The binder covers a mostly helical patch on the J domain of chaperone protein DnaJ 1 from Streptomyces coelicolor, where positively charged and aromatic side chains lie beside a histidine-bearing loop.

Target sequence: DYYKVLGVPKDATEAEIKKAYRKLARENHPDANKGNVKAEERFKEISEANDILGDPKKRKEYDEAR

Starting binder, a 118-residue nanobody: EVQLVESGGGLVQPGGSLTLSCAASGFSVSSSNMAWYRQAPGKKRELVAAIDTGGDTDYMDSVKGRFTISRDNAKNSVYLQMNSLRAEDTAVYYCARETEYPAFTLSWGQGTLVTVSS

Predicted complex (target, then binder):
Amino acid sequence: DYYKVLGVPKDATEAEIKKAYRKLARENHPDANKGNVKAEERFKEISEANDILGDPKKRKEYDEAR
Amino acid sequence: EVQLVESGGGLVQPGGSLTLSCAASGFSVSSSNMAWYRQAPGKKRELVAAIDTGGDTDYMDSVKGRFTISRDNAKNSVYLQMNSLRAEDTAVYYCARETEYPAFTLSWGQGTLVTVSS
């Protein structure tokens, strides 16, 4: 569930999704968390969620398929 | 070539103020999310403040109300106004450019040292 990955409700606005993504990406960025495998895995999950939820067309398709 | 040059660091007493500057070249600060990070001796680098292209800001909890990030598009620069400085704010401060596509990446400056001591 990509909404859970970003920590936002299903009815989050596009702006709320972007803000959540940036916050999480900054907190888990590999450059600030070198050697932290959990942060690297989390960063990858956050990136995948943003690829879908950060695009209105992809988000609509994701919502319709679930 | 992307370059970020920080300046304005120095020695300041607790309760004092400093303004850090980040002069950018090779890109426009108006088209990138920008951030300040800091690294104290023996600690990992941590986010201090960020400003997105739309002007929205984010701050770490310990600096909220004391630090302000801002952008001057005409000077192609980003600033960090630091007020009510504390000993724990002592660190090397780094300006960073964020690129979100194709992946979230950071480009760093050389850093400027801020020392808060009596």

Numbering runs sequentially along each chain and follows no antibody scheme. All structures and binding changes here are computed, and none is confirmed by measurement.

At the start, the binder's CDR2 and CDR3 loops meet target Arg22 and Arg26, and CDR3 also reaches target Tyr21, Ala25, His29 and Phe43. From the framework, Leu47 rests against target Arg26, while Lys44 and Trp108 hydrogen-bond to target Asn33 and Asp31, respectively. Each variant is built on the current lead, the best design so far, and compared with it.

The first replacement is binder Leu106 to Tyr, where the CDR3 leucine lies against target His29. What follows for predicted binding is no net effect. Tyrosine keeps that contact, suggesting that either side chain can cover the histidine, and the starting design remains the current lead.

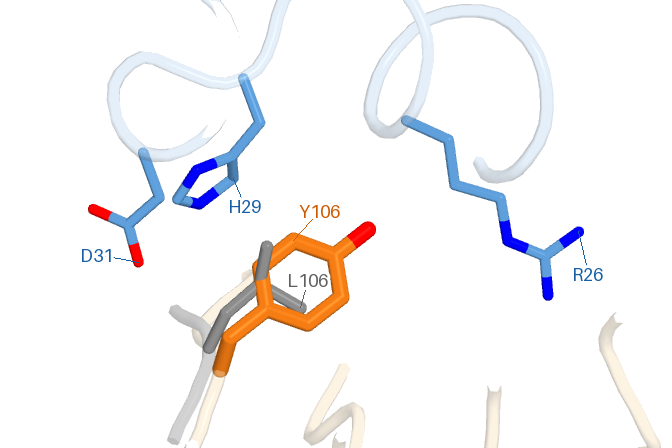
Leu106 to Tyr near target Arg26, His29 and Asp31, with the old side chain gray, the new one orange and target residues blue. Each close-up shows one of several predicted models, with close polar atoms joined by dashes; the text counts only contacts that most of the models share.

Binder Tyr101 to Gln alters a CDR3 residue with no stable target contact. The modelled complex is about as stable as before. Glutamine finds no partner either and is not kept.

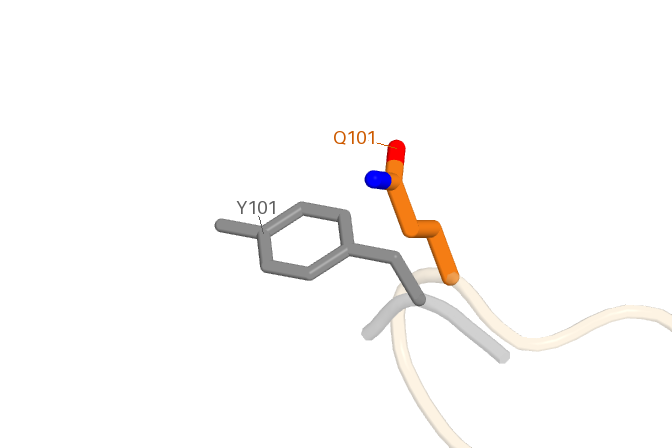
Tyr101 to Gln, with no target residue close enough to draw.

Binder Thr99 to Phe enlarges another CDR3 residue that does not engage the target. It leaves the predicted interaction essentially alone and is set aside. The new ring makes no lasting contact, although binder Phe104 now touches target Arg22.

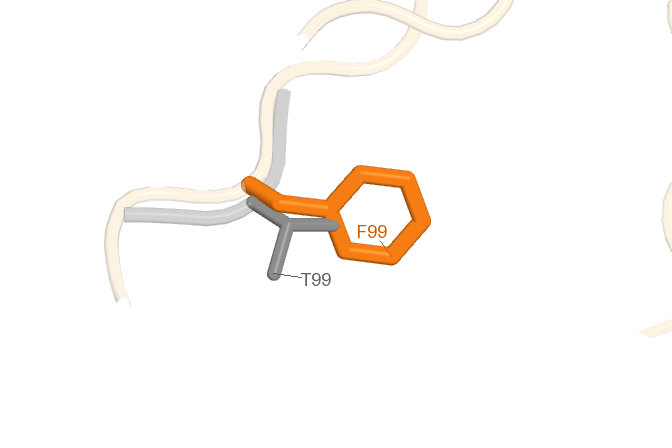
Thr99 to Phe, with no target residue in drawing range.

When binder Leu106 to Arg puts a charge in place of the leucine on target His29, expected affinity holds. The variant cannot be placed reliably, so contacts offer no explanation, and leucine stays.

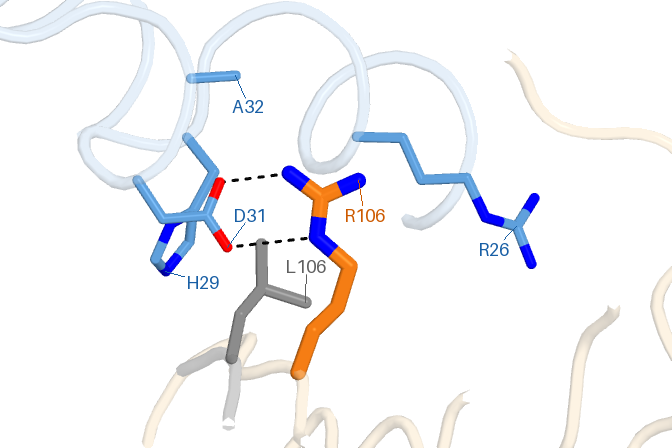
Leu106 to Arg near target Arg26, His29, Asp31 and Ala32.

The binder is changed by Ser28 to Thr, at a CDR1 site without a steady target partner. Predicted binding hardly moves. Threonine is equally unengaged, which probably explains this, and it is not adopted.

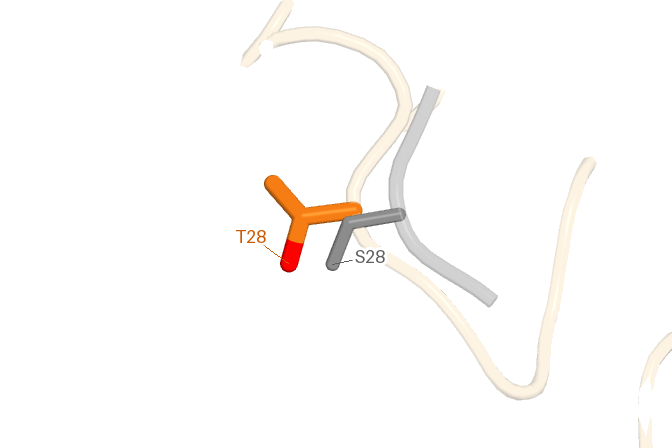
Ser28 to Thr, with no target residue near enough to show.

Binder Phe104 to Ser removes a CDR3 ring that sits among target Tyr21, Ala25, Arg26, His29 and Phe43, at a residue that also makes a backbone hydrogen bond to His29. This destabilizes the modelled complex. No dependable pose emerges, but a small polar side chain probably cannot fill the ring's space. Phenylalanine stays.

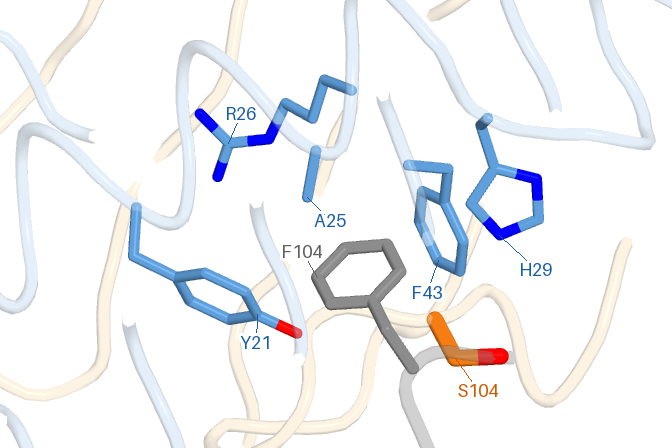
Phe104 to Ser among target Tyr21, Ala25, Arg26, His29 and Phe43.

Binder Ser28 to Thr, Tyr101 to Gln and Leu106 to Tyr now come together; of the old residues, only the leucine touches the target, at His29. The predicted interaction is about the same, as with each alone. Tyr106 covers His29 and binder Asp52 gains a salt bridge to target Arg26, without evident benefit. The current lead stands.

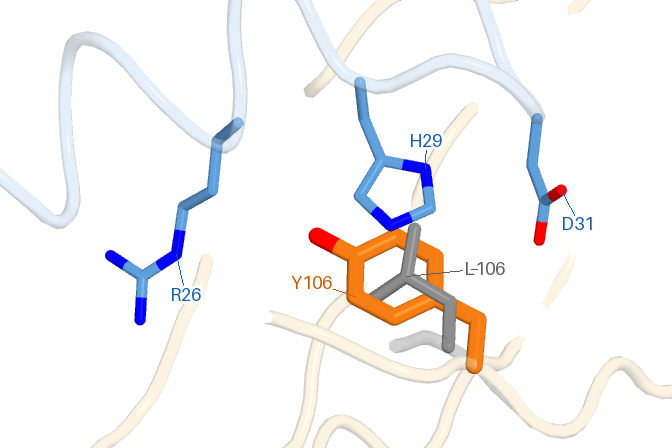
Leu106 to Tyr in the combined variant, near target Arg26, His29 and Asp31.

When binder Ala50 to Val enlarges a CDR2 side chain resting on target Arg26, predicted affinity rises. Valine may cover the arginine's hydrocarbon stem more fully in this setting, although binder Asp52 loses its salt bridge to target Arg22. This variant becomes the current lead.

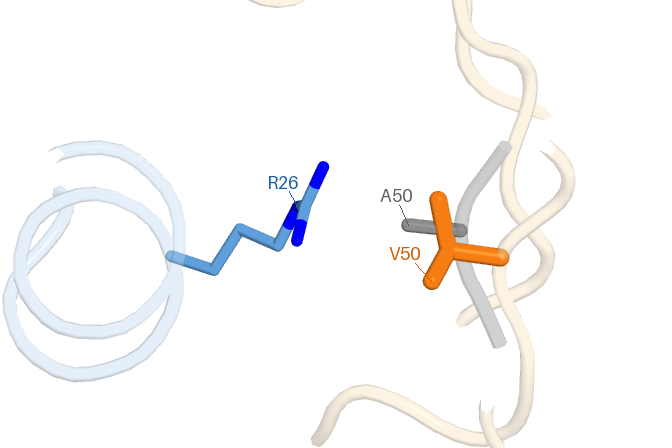
Ala50 to Val beside target Arg26.

With Val50 in place, the binder again takes Leu106 to Tyr at the contact with target His29. What follows for predicted binding is impairment. The pose is uncertain and the variant is dropped, but the contrast with the earlier result suggests that this replacement depends on its surroundings.

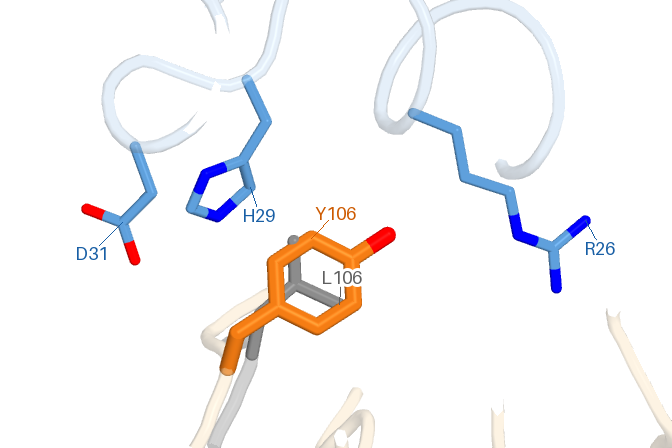
Leu106 to Tyr near target Arg26, His29 and Asp31.

The next variant combines binder Asp52 to Leu, Thr99 to Ile and Leu106 to Tyr. In the current lead, Asp52 and Thr99 lack steady partners, while Leu106 meets target His29. The combination stabilizes the modelled complex. Leu52 grazes target Arg22 and Arg26, Ile99 stays unengaged, and Tyr106 lies on His29. Binder Lys44 gains a hydrogen bond to the backbone of target Glu27, while binder Leu47 leaves Arg26. No single replacement can take the credit, and all three are carried forward.

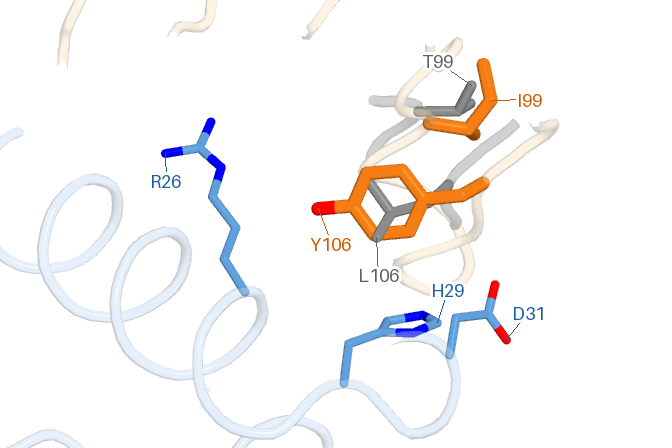
Leu106 to Tyr and Thr99 to Ile, with target Arg26, His29 and Asp31.

Binder Phe104 to Gly deletes the ring, whose contacts now include target Arg22 as well as its original partners. It greatly weakens the predicted interaction and is discarded. The pose is unresolved; lost packing is the likely cause, as with serine, perhaps compounded by a looser loop.

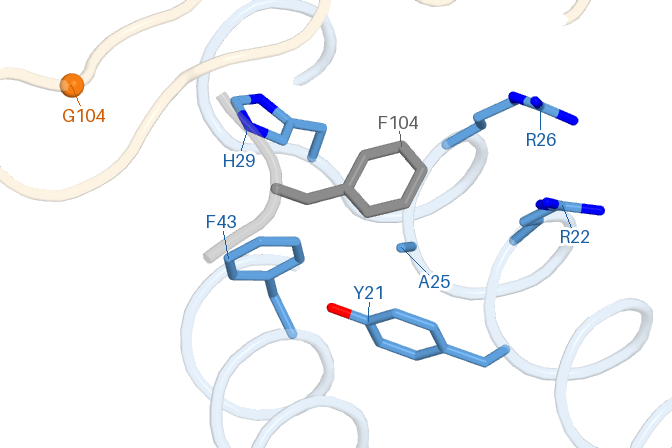
Phe104 to Gly laid onto the current lead's pose, with target Tyr21, Arg22, Ala25, Arg26, His29 and Phe43.

When binder Glu100 to Gly removes a CDR3 side chain that lies along target Arg22 and forms a salt bridge with it, expected affinity falls sharply. No reliable placement is found. Losing the charge pair, the packing or some loop rigidity could each contribute, and glutamate is retained.

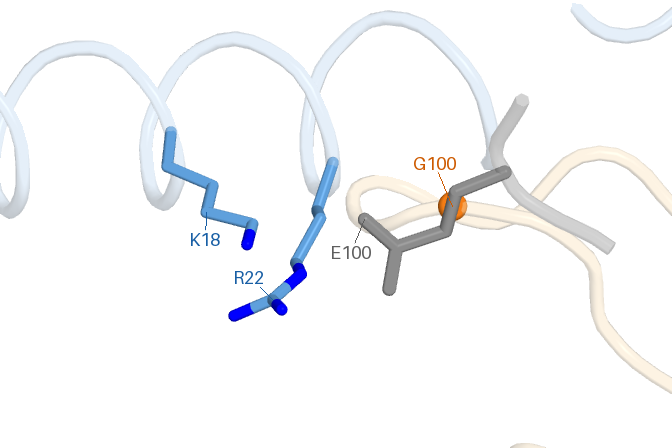
Glu100 to Gly laid onto the current lead's pose, with target Lys18 and Arg22.

The binder is changed by Val50 to Ala, restoring the original residue where valine contacts target Arg26. What follows is a large enhancement of predicted binding, making this the current lead. Alanine only brushes Arg26, but binder Leu47 returns to that arginine, binder Asp58 forms a salt bridge with it, and binder Leu52 settles against target Arg22. Valine is favored in the starting sequence, so the preferred size apparently depends on context: with the three later replacements present, alanine may give its neighbors room to close in.

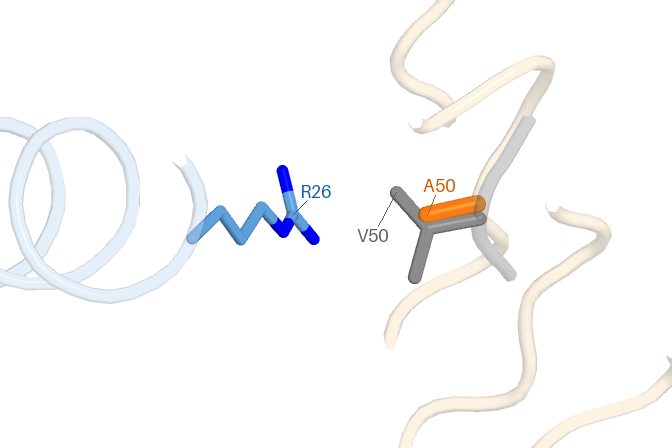
Val50 to Ala beside target Arg26.

Binder Leu52 to Asp, Glu100 to Tyr and Phe104 to Gln together alter three residues touching target Arg22, including its salt-bridge partner and the ring that reaches target Tyr21 and Phe43. The modelled complex is strongly destabilized, and none is kept. There is no trustworthy pose and the effects cannot be separated, though the result fits the earlier losses at positions 100 and 104.

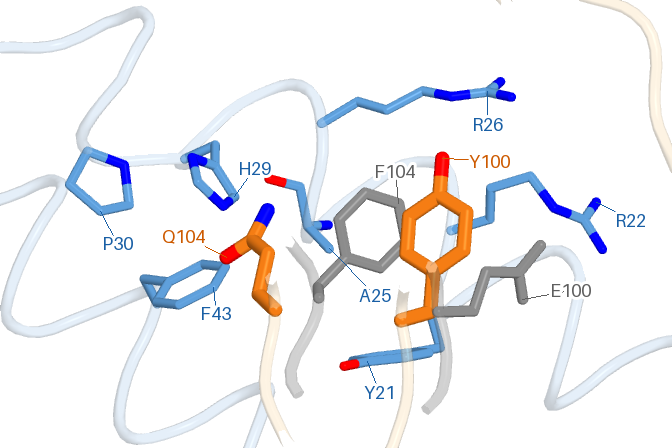
Phe104 to Gln and Glu100 to Tyr laid onto the current lead's pose, with target residues including Tyr21, Arg22, Arg26, His29 and Phe43.

Binder Leu52 to Arg exchanges the leucine lying against target Arg22. It weakens the predicted interaction by a wide margin. The new arginine still touches Arg22, bringing two positive charges together, so repulsion is the likely reason. Leucine stays.

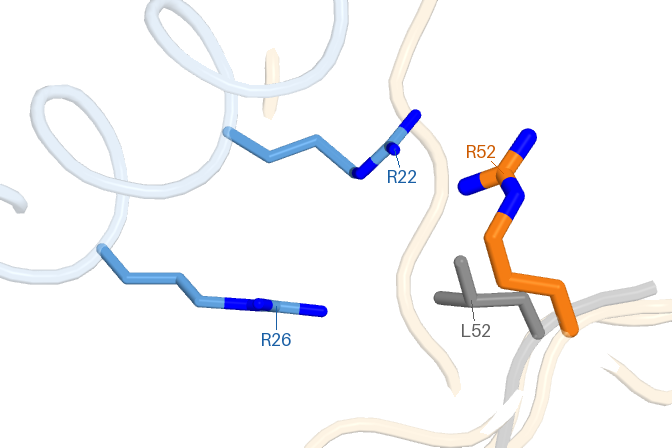
Leu52 to Arg near target Arg22 and Arg26.

Binder Asp58 to Asn and Glu98 to Gln neutralize both salt-bridge partners of target Arg26, and come with Tyr101 to Ile at a site without steady contact. Predicted affinity falls steeply, and the current lead is unchanged. The pose is uncertain; lost charge pairing is plausible, but an effect of isoleucine on the loop cannot be excluded.

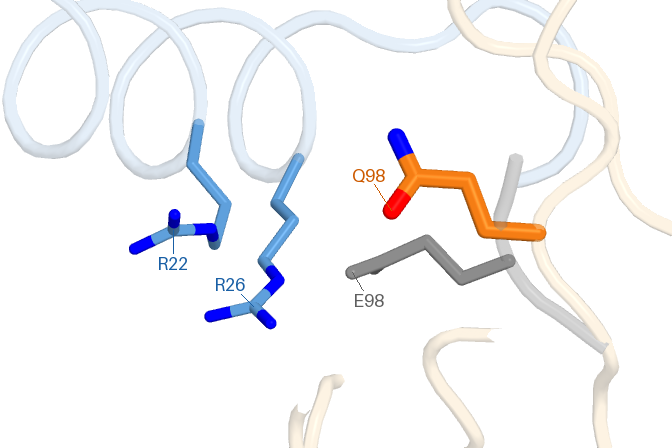
Glu98 to Gln laid onto the current lead's pose, with target Arg22 and Arg26.

The binder is changed by Glu98 to Gln, Phe104 to Tyr and Thr105 to Ile. The glutamate pairs with target Arg26, the ring lies between target Tyr21, His29 and Phe43, and the threonine skims His29. What follows is severe impairment of predicted binding, and the variant is dropped. Without a reliable pose, a lost salt bridge and a poorly accommodated hydroxyl are only possibilities, and no replacement is isolated.

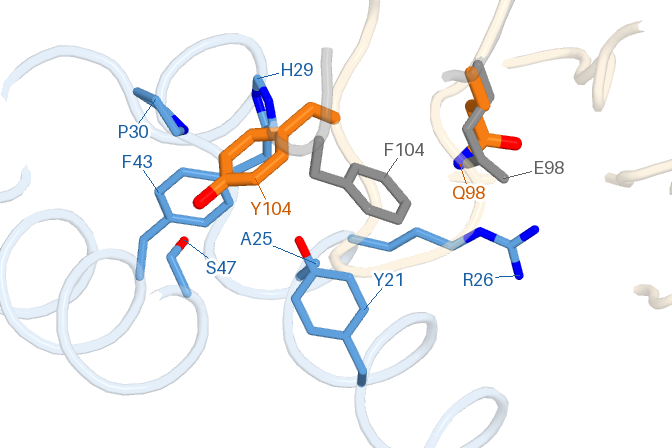
Phe104 to Tyr and Glu98 to Gln laid onto the current lead's pose, with target residues including Tyr21, Arg26, His29, Phe43 and Ser47.

The best design overall carries Asp52 to Leu, Thr99 to Ile and Leu106 to Tyr, with alanine restored at position 50. It is predicted to bind far better than the start, and its interface is modelled with confidence.

Final sequence: EVQLVESGGGLVQPGGSLTLSCAASGFSVSSSNMAWYRQAPGKKRELVAAILTGGDTDYMDSVKGRFTISRDNAKNSVYLQMNSLRAEDTAVYYCAREIEYPAFTYSWGQGTLVTVSS

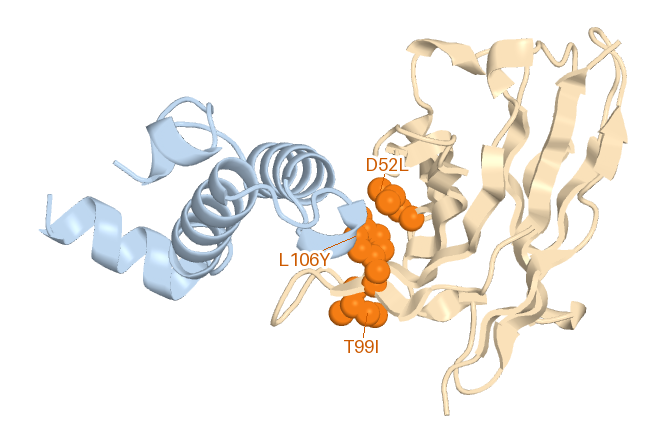
The whole final complex, with the target pale blue, the binder pale orange and side chains that differ from the start as orange spheres.

The predictions favor a binder that seats Phe104 against the target surface around Tyr21, Ala25, His29 and Phe43, and meets the two target arginines with both acidic and nonpolar side chains. Binder Glu100 and Leu52 serve target Arg22, while binder Asp58, Glu98 and Leu47 serve target Arg26, with a small alanine preferred at position 50 in this arrangement. Binder Tyr106 covers target His29, though it brings no predicted gain alone, and framework Lys44, Arg45 and Trp108 meet the target stretch from Asp31 to Asn33. The predictions argue against shrinking Phe104, stripping Glu100 or placing a positive charge at position 52 and, less certainly, against neutralizing Asp58 and Glu98. Positions 50 and 106 are best judged in the full sequence, since their preferences shift as other residues change.